# Fitting a nanobody to a MobA-like domain

How can one binder suit charged helices, hydrophobic strand residues and exposed backbone groups, all lying side by side? That is the chemical problem posed by this site on a MobA-like NTP transferase domain-containing protein from Clostridiaceae. All structures and outcomes here are computational predictions, untested by experiment.

Target: MVSAVIMASGYSTRMRKNKLMLPFKGKPIIEHVIDAIKECNFNEIILVGKEKKVLDIARRKNILTVLNTKAYQGQSQSIKLGILNISSSKGYMFFTGDQPLLNSYTINLLLNTFTKNNDYIVIPKYKNKVGSPTIFPEKFKNELLNLQGDVGGKIVINNHINEILFVNLKNGYSLFDIDTPKDYEYILNKNLYQGCDSYDKQHI

Starting nanobody: QVQLVESGGGLVQVGGSLRLSCVVSGSVSSYDQIGWYRQAPGKRREMVADIEGSGEAYYAGSVKGRFTISRDNAKKTSYLQMNNVKPEDTGVYYCRLVYEKSYWGQGTQVTVSS

Numbering runs sequentially along each chain, not by an antibody scheme. Each step mutates the binder and is compared with the best design so far.

## The helical face and the strand edge

Problem: Step 1 makes Y58->F in CDR2. What does removing the hydroxyl do?

Solution: Predicted affinity is essentially unchanged. Both rings lie against target K52, D56 and R59, so the hydroxyl seems to add little in this pose. The starting design stays.

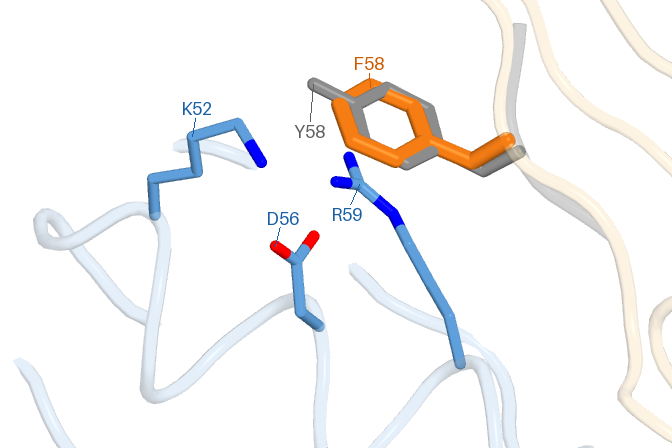
Y58->F beside target K52, D56 and R59, with the old side chain gray, the new one orange and target residues blue. In every panel, a dashed line is a polar contact in that particular model; the text goes by what most predictions agree on, which may be fewer bonds.

Problem: Step 2 pairs Q33->Y in CDR1 with S102->H in CDR3. How do the two rings fare?

Solution: The pair is computed to be strongly unfavorable. Q33 originally hydrogen-bonds to the backbone of target T65 and L67, and S102 to target N85. The variant has no reliable pose, and neither mutation can be blamed separately.

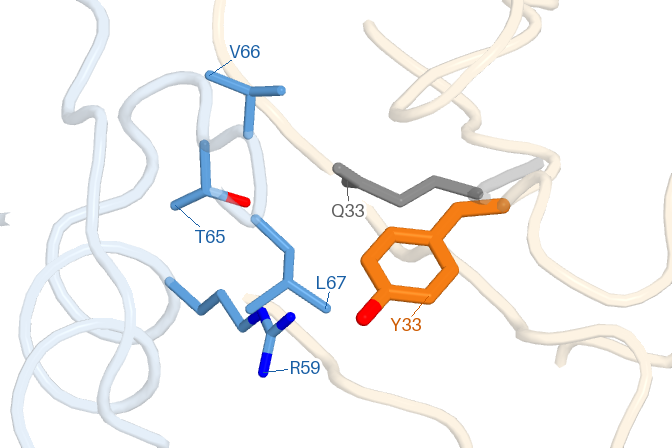
Q33->Y laid onto the earlier pose, near target R59, T65, V66 and L67.

Problem: Step 3 tries Y58->R. What follows from a positive charge here?

Solution: This is expected to reduce affinity greatly, and no dependable pose emerges. Arginine might pair with target D56, but it gives up the ring and would sit near target K52 and R59, which plausibly repel it.

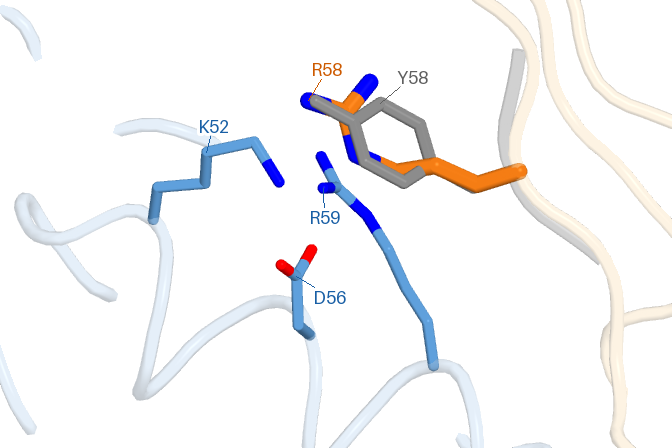
Y58->R laid onto the earlier pose, near target K52, D56 and R59.

Problem: Step 4 introduces two amides, E52->Q in CDR2 and S102->N in CDR3. What is their joint effect?

Solution: They are expected to enhance affinity greatly, giving a new best design so far. Binder Q52 replaces a salt bridge to target R59 with a hydrogen bond and also rests against target L67. N102 keeps the backbone bond and packing with target N85 but loses serine's additional hydrogen bond.

Other contacts shift too. Binder D50 gains a salt bridge to target R59, and framework R45 and M47 make backbone hydrogen bonds with target N62. Binder R44, R45 and E46 lose their contacts with target I45, E44 and N62, respectively. This step alone cannot divide the credit.

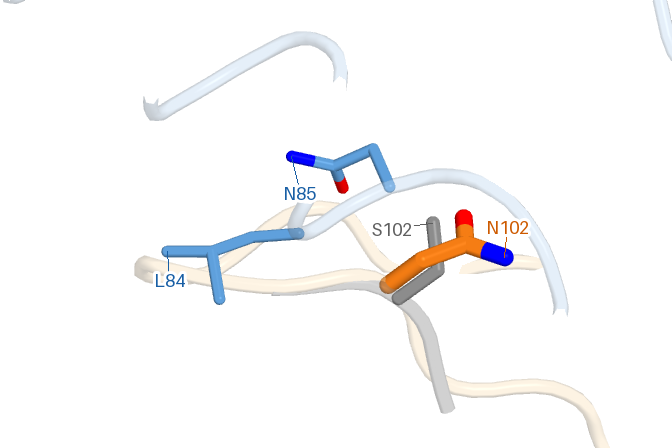
S102->N beside target L84 and N85.

Problem: Step 5 applies Q52->E while keeping N102. What does restoring the acid do?

Solution: The reversal is computed to be highly unfavorable. Q52 bonds to target R59 and touches L67, whereas the E52 variant cannot be placed with confidence. Glutamine therefore matters in this background, perhaps because a neutral amide sits more comfortably beside leucine while binder D50 already supplies a charge partner for R59. Q52 stays.

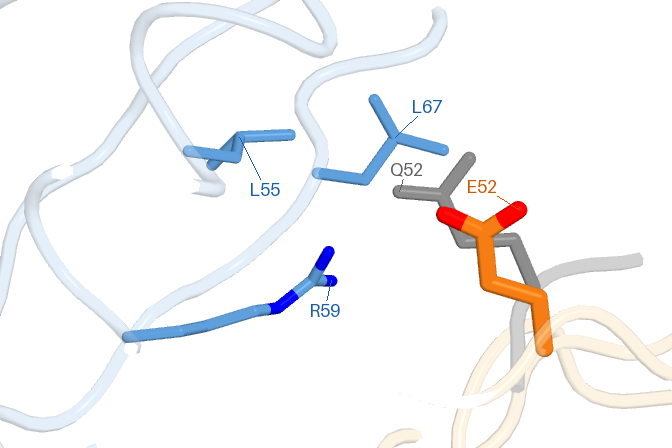
Q52->E near target L55, R59 and L67.

Problem: Step 6 revisits Y58->F, now with Q52 and N102 present. Does the background matter?

Solution: This time the mutation is expected to enhance affinity, and F58 is carried forward. Here Y58 lies against target D56 and R59 and hydrogen-bonds to the backbone of R60. F58 gives up that bond and packs against all three. In this shifted interface, nonpolar contact may be worth more than a hydroxyl that must shed water to bond.

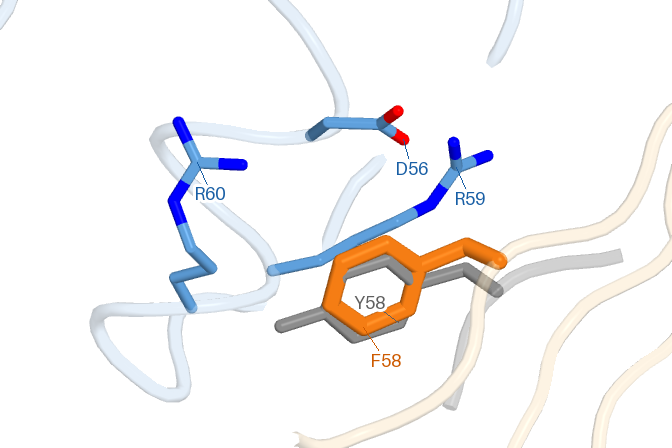
Y58->F beside target D56, R59 and R60.

## Around the strand and its neighbors

Problem: Step 7 replaces two acids, with D32->Y in CDR1 and D50->T in CDR2. How does the design respond?

Solution: Together they are expected to reduce affinity sharply, with no trustworthy pose. D32 had touched and hydrogen-bonded to target T69, while D50 formed the salt bridge with target R59. Either loss could be responsible.

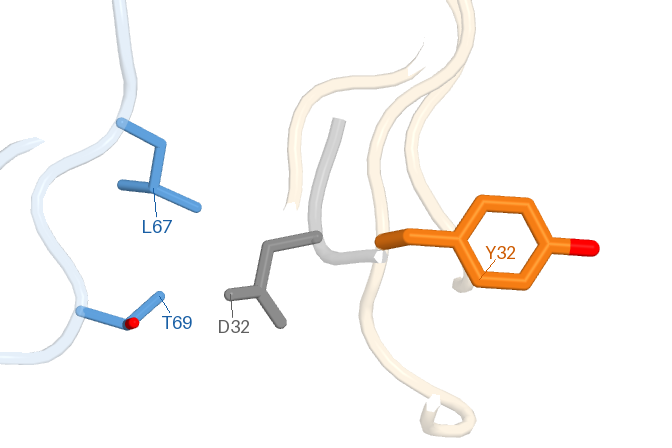
D32->Y near target L67 and T69.

Problem: Step 8 adds one carbon with V98->L in CDR3. What is the result?

Solution: Even this small change is computed to be very unfavorable. V98 sits against target V66, but the leucine variant has no convincing pose. Both residues are hydrophobic, so the likely difficulty is leucine's greater reach or different branching.

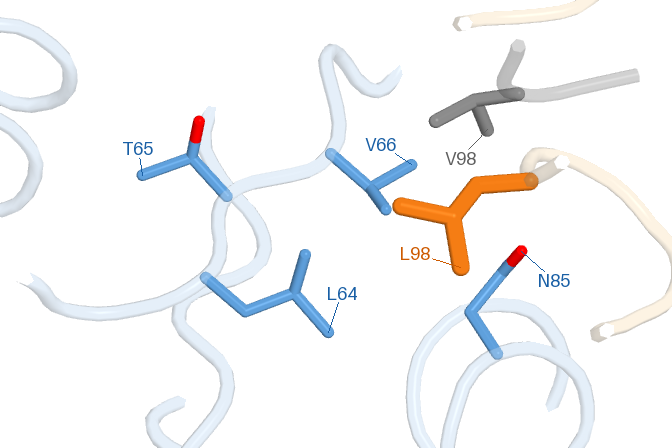
V98->L near target L64, T65, V66 and N85.

Problem: Step 9 enlarges a CDR2 residue with A57->L. What happens?

Solution: It is expected to reduce affinity substantially. A57 makes a backbone hydrogen bond with target K52, whereas L57 only grazes that residue. Binder V98 also loses contact with target V66. Since the original bond uses the backbone, leucine may act indirectly by shifting the loop.

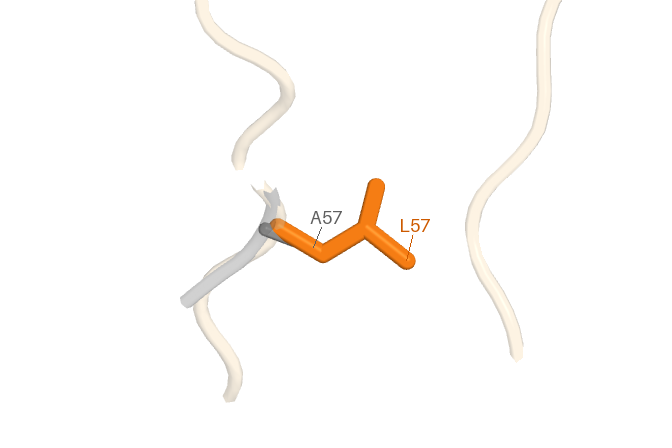
A57->L, with no target residue close enough to be drawn.

Problem: Step 10 makes R96->L in CDR3. Can leucine stand in for arginine?

Solution: The swap is computed to be strongly unfavorable, leaving the pose uncertain. R96 both lies along target L64 and hydrogen-bonds to the backbone of T65. Leucine could offer nonpolar contact, but its side chain cannot supply that bond.

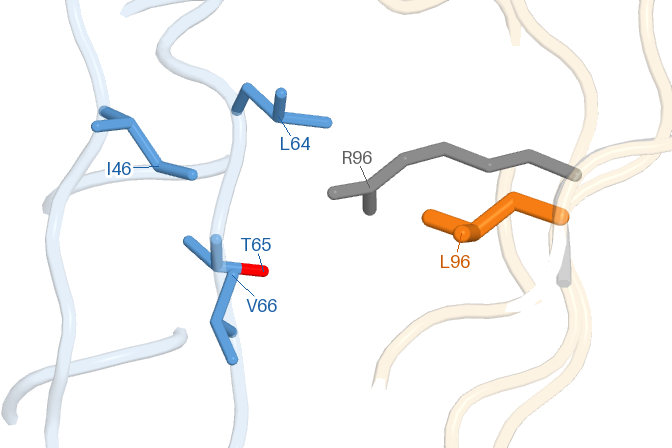
R96->L near target I46, L64, T65 and V66.

Problem: Step 11 tests Q33->H. How does a different polar side chain behave?

Solution: Histidine is expected to reduce affinity greatly, and no reliable pose is found. Q33 bonds to the backbone of target T65 and L67 and makes a further hydrogen bond to T65. A rigid ring probably cannot reproduce the geometry of this flexible amide.

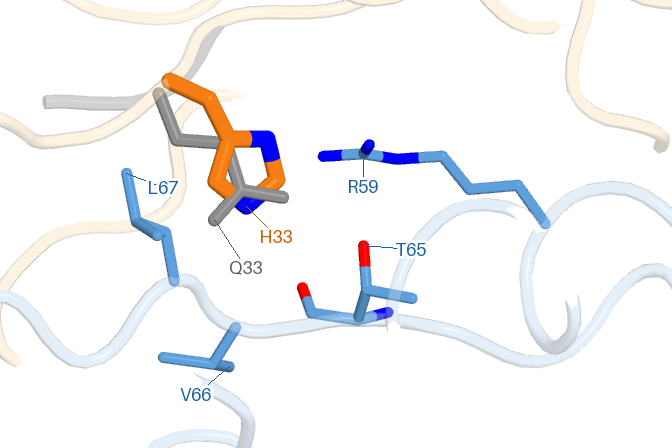
Q33->H laid onto the earlier pose, near target R59, T65, V66 and L67.

Problem: Step 12 makes D32->V, leaving D50 intact. What does this single change do?

Solution: It is computed to be highly unfavorable, without a credible pose. Valine cannot make aspartate's hydrogen bond to target T69. Losing that bond may also have contributed in step 7, though the role of D50 remains unseparated.

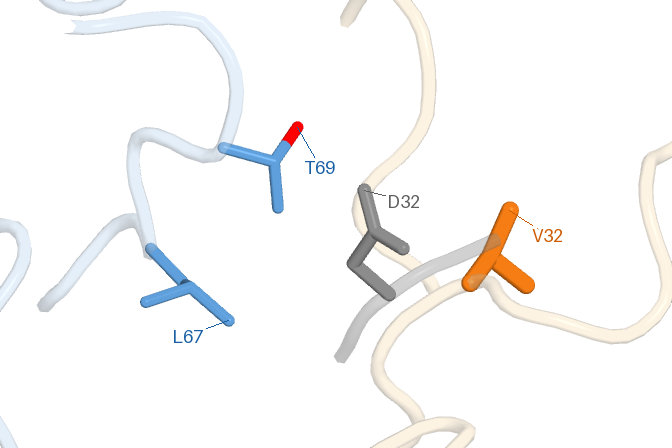
D32->V near target L67 and T69.

Problem: Step 13 tries Q33->L. How does a nonpolar residue fare here?

Solution: Leucine is expected to reduce affinity sharply, and the pose is unresolved. It cannot replace glutamine's hydrogen bonds to target T65 and L67. Alongside the histidine and tyrosine variants, this suggests that the strand edge needs precisely placed polar atoms.

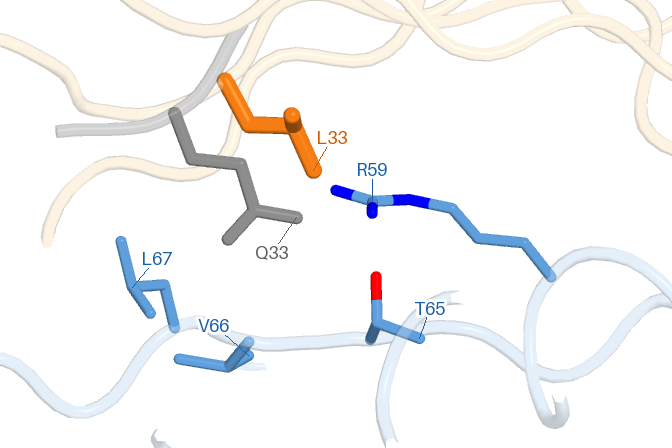
Q33->L near target R59, T65, V66 and L67.

Problem: Step 14 installs a ring with A57->Y. What is the effect?

Solution: The change is computed to be about neutral and is not kept. Y57 preserves the backbone bond to target K52, although binder V98 again loses contact with target V66. Neither bulk nor that lost contact therefore seems to explain step 9. The K52 bond tracks the outcomes better, but the contacts do not show why only leucine disrupts it.

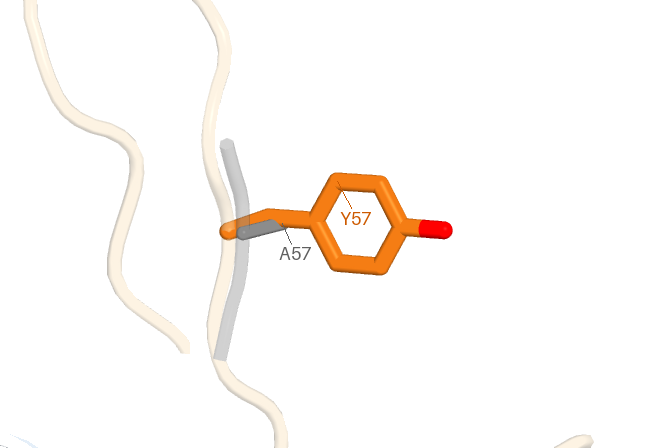
A57->Y, with no target residue near enough to appear.

## CDR3 beside target L84 and N85

Problem: Step 15 makes N102->T. How does a branched hydroxyl residue compare with the amide?

Solution: Threonine is computed to be favorable and joins the best design so far. It keeps the backbone bond and packing with target N85 and adds a hydrogen bond to it, as the original serine did. A short hydroxyl side chain appears well placed for this partner.

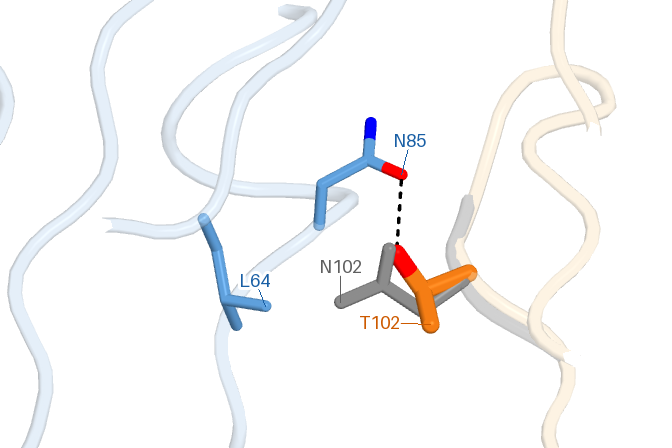
N102->T near target L64 and N85.

Problem: Step 16 shortens the neighboring residue with K101->T. What changes?

Solution: Expected affinity stays about the same, so K101 remains. Lysine rests against target L84, while threonine hydrogen-bonds to its backbone. Binder T102 also loses its packing on target N85, so the gains and losses may cancel.

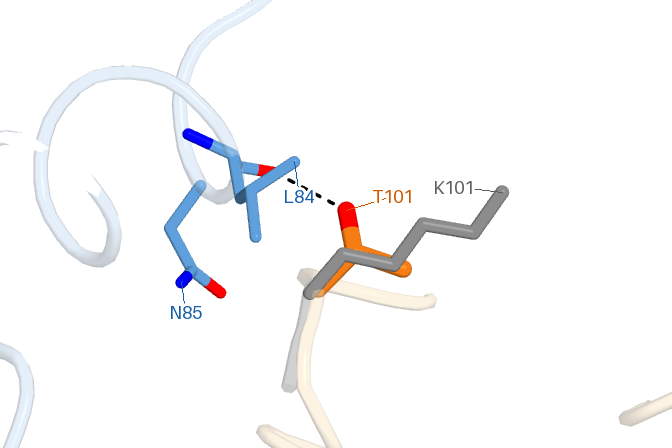
K101->T beside target L84 and N85.

## What this target wants

The best design overall comes from step 15. It carries E52->Q, Y58->F and S102->T relative to the start and is predicted to bind far more strongly.

Final nanobody: QVQLVESGGGLVQVGGSLRLSCVVSGSVSSYDQIGWYRQAPGKRREMVADIQGSGEAFYAGSVKGRFTISRDNAKKTSYLQMNNVKPEDTGVYYCRLVYEKTYWGQGTQVTVSS

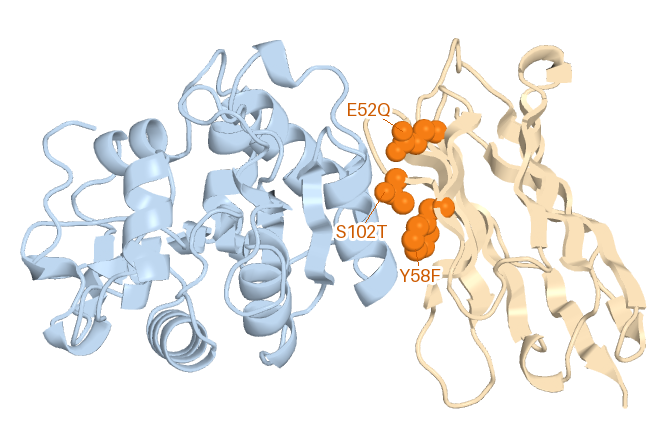
The final complex, with the target pale blue, the binder pale orange and side chains that differ from the start as orange spheres.

Along the target's strand and adjoining loop, the predictions favor precise hydrogen bonding: binder Q33 to T65 and L67, R96 to T65, and D32 to T69. Compact binder V98 suits target V66, while framework Y37 and W104, never varied, cover target L64.

At the helical face, they favor neutral Q52 beside target L67 and the plain ring of F58 against target D56, R59 and R60, with binder D50 pairing with R59. At target N85, they favor a small hydroxyl residue, T102. Binder position 101 accepts lysine or threonine, and position 57 accepts alanine or tyrosine, both of which keep the backbone bond to target K52.

The predictions argue against nonpolar replacements at binder positions 32, 33 and 96, rings at 33, glutamate at 52, arginine at 58, and leucine at 57 or 98.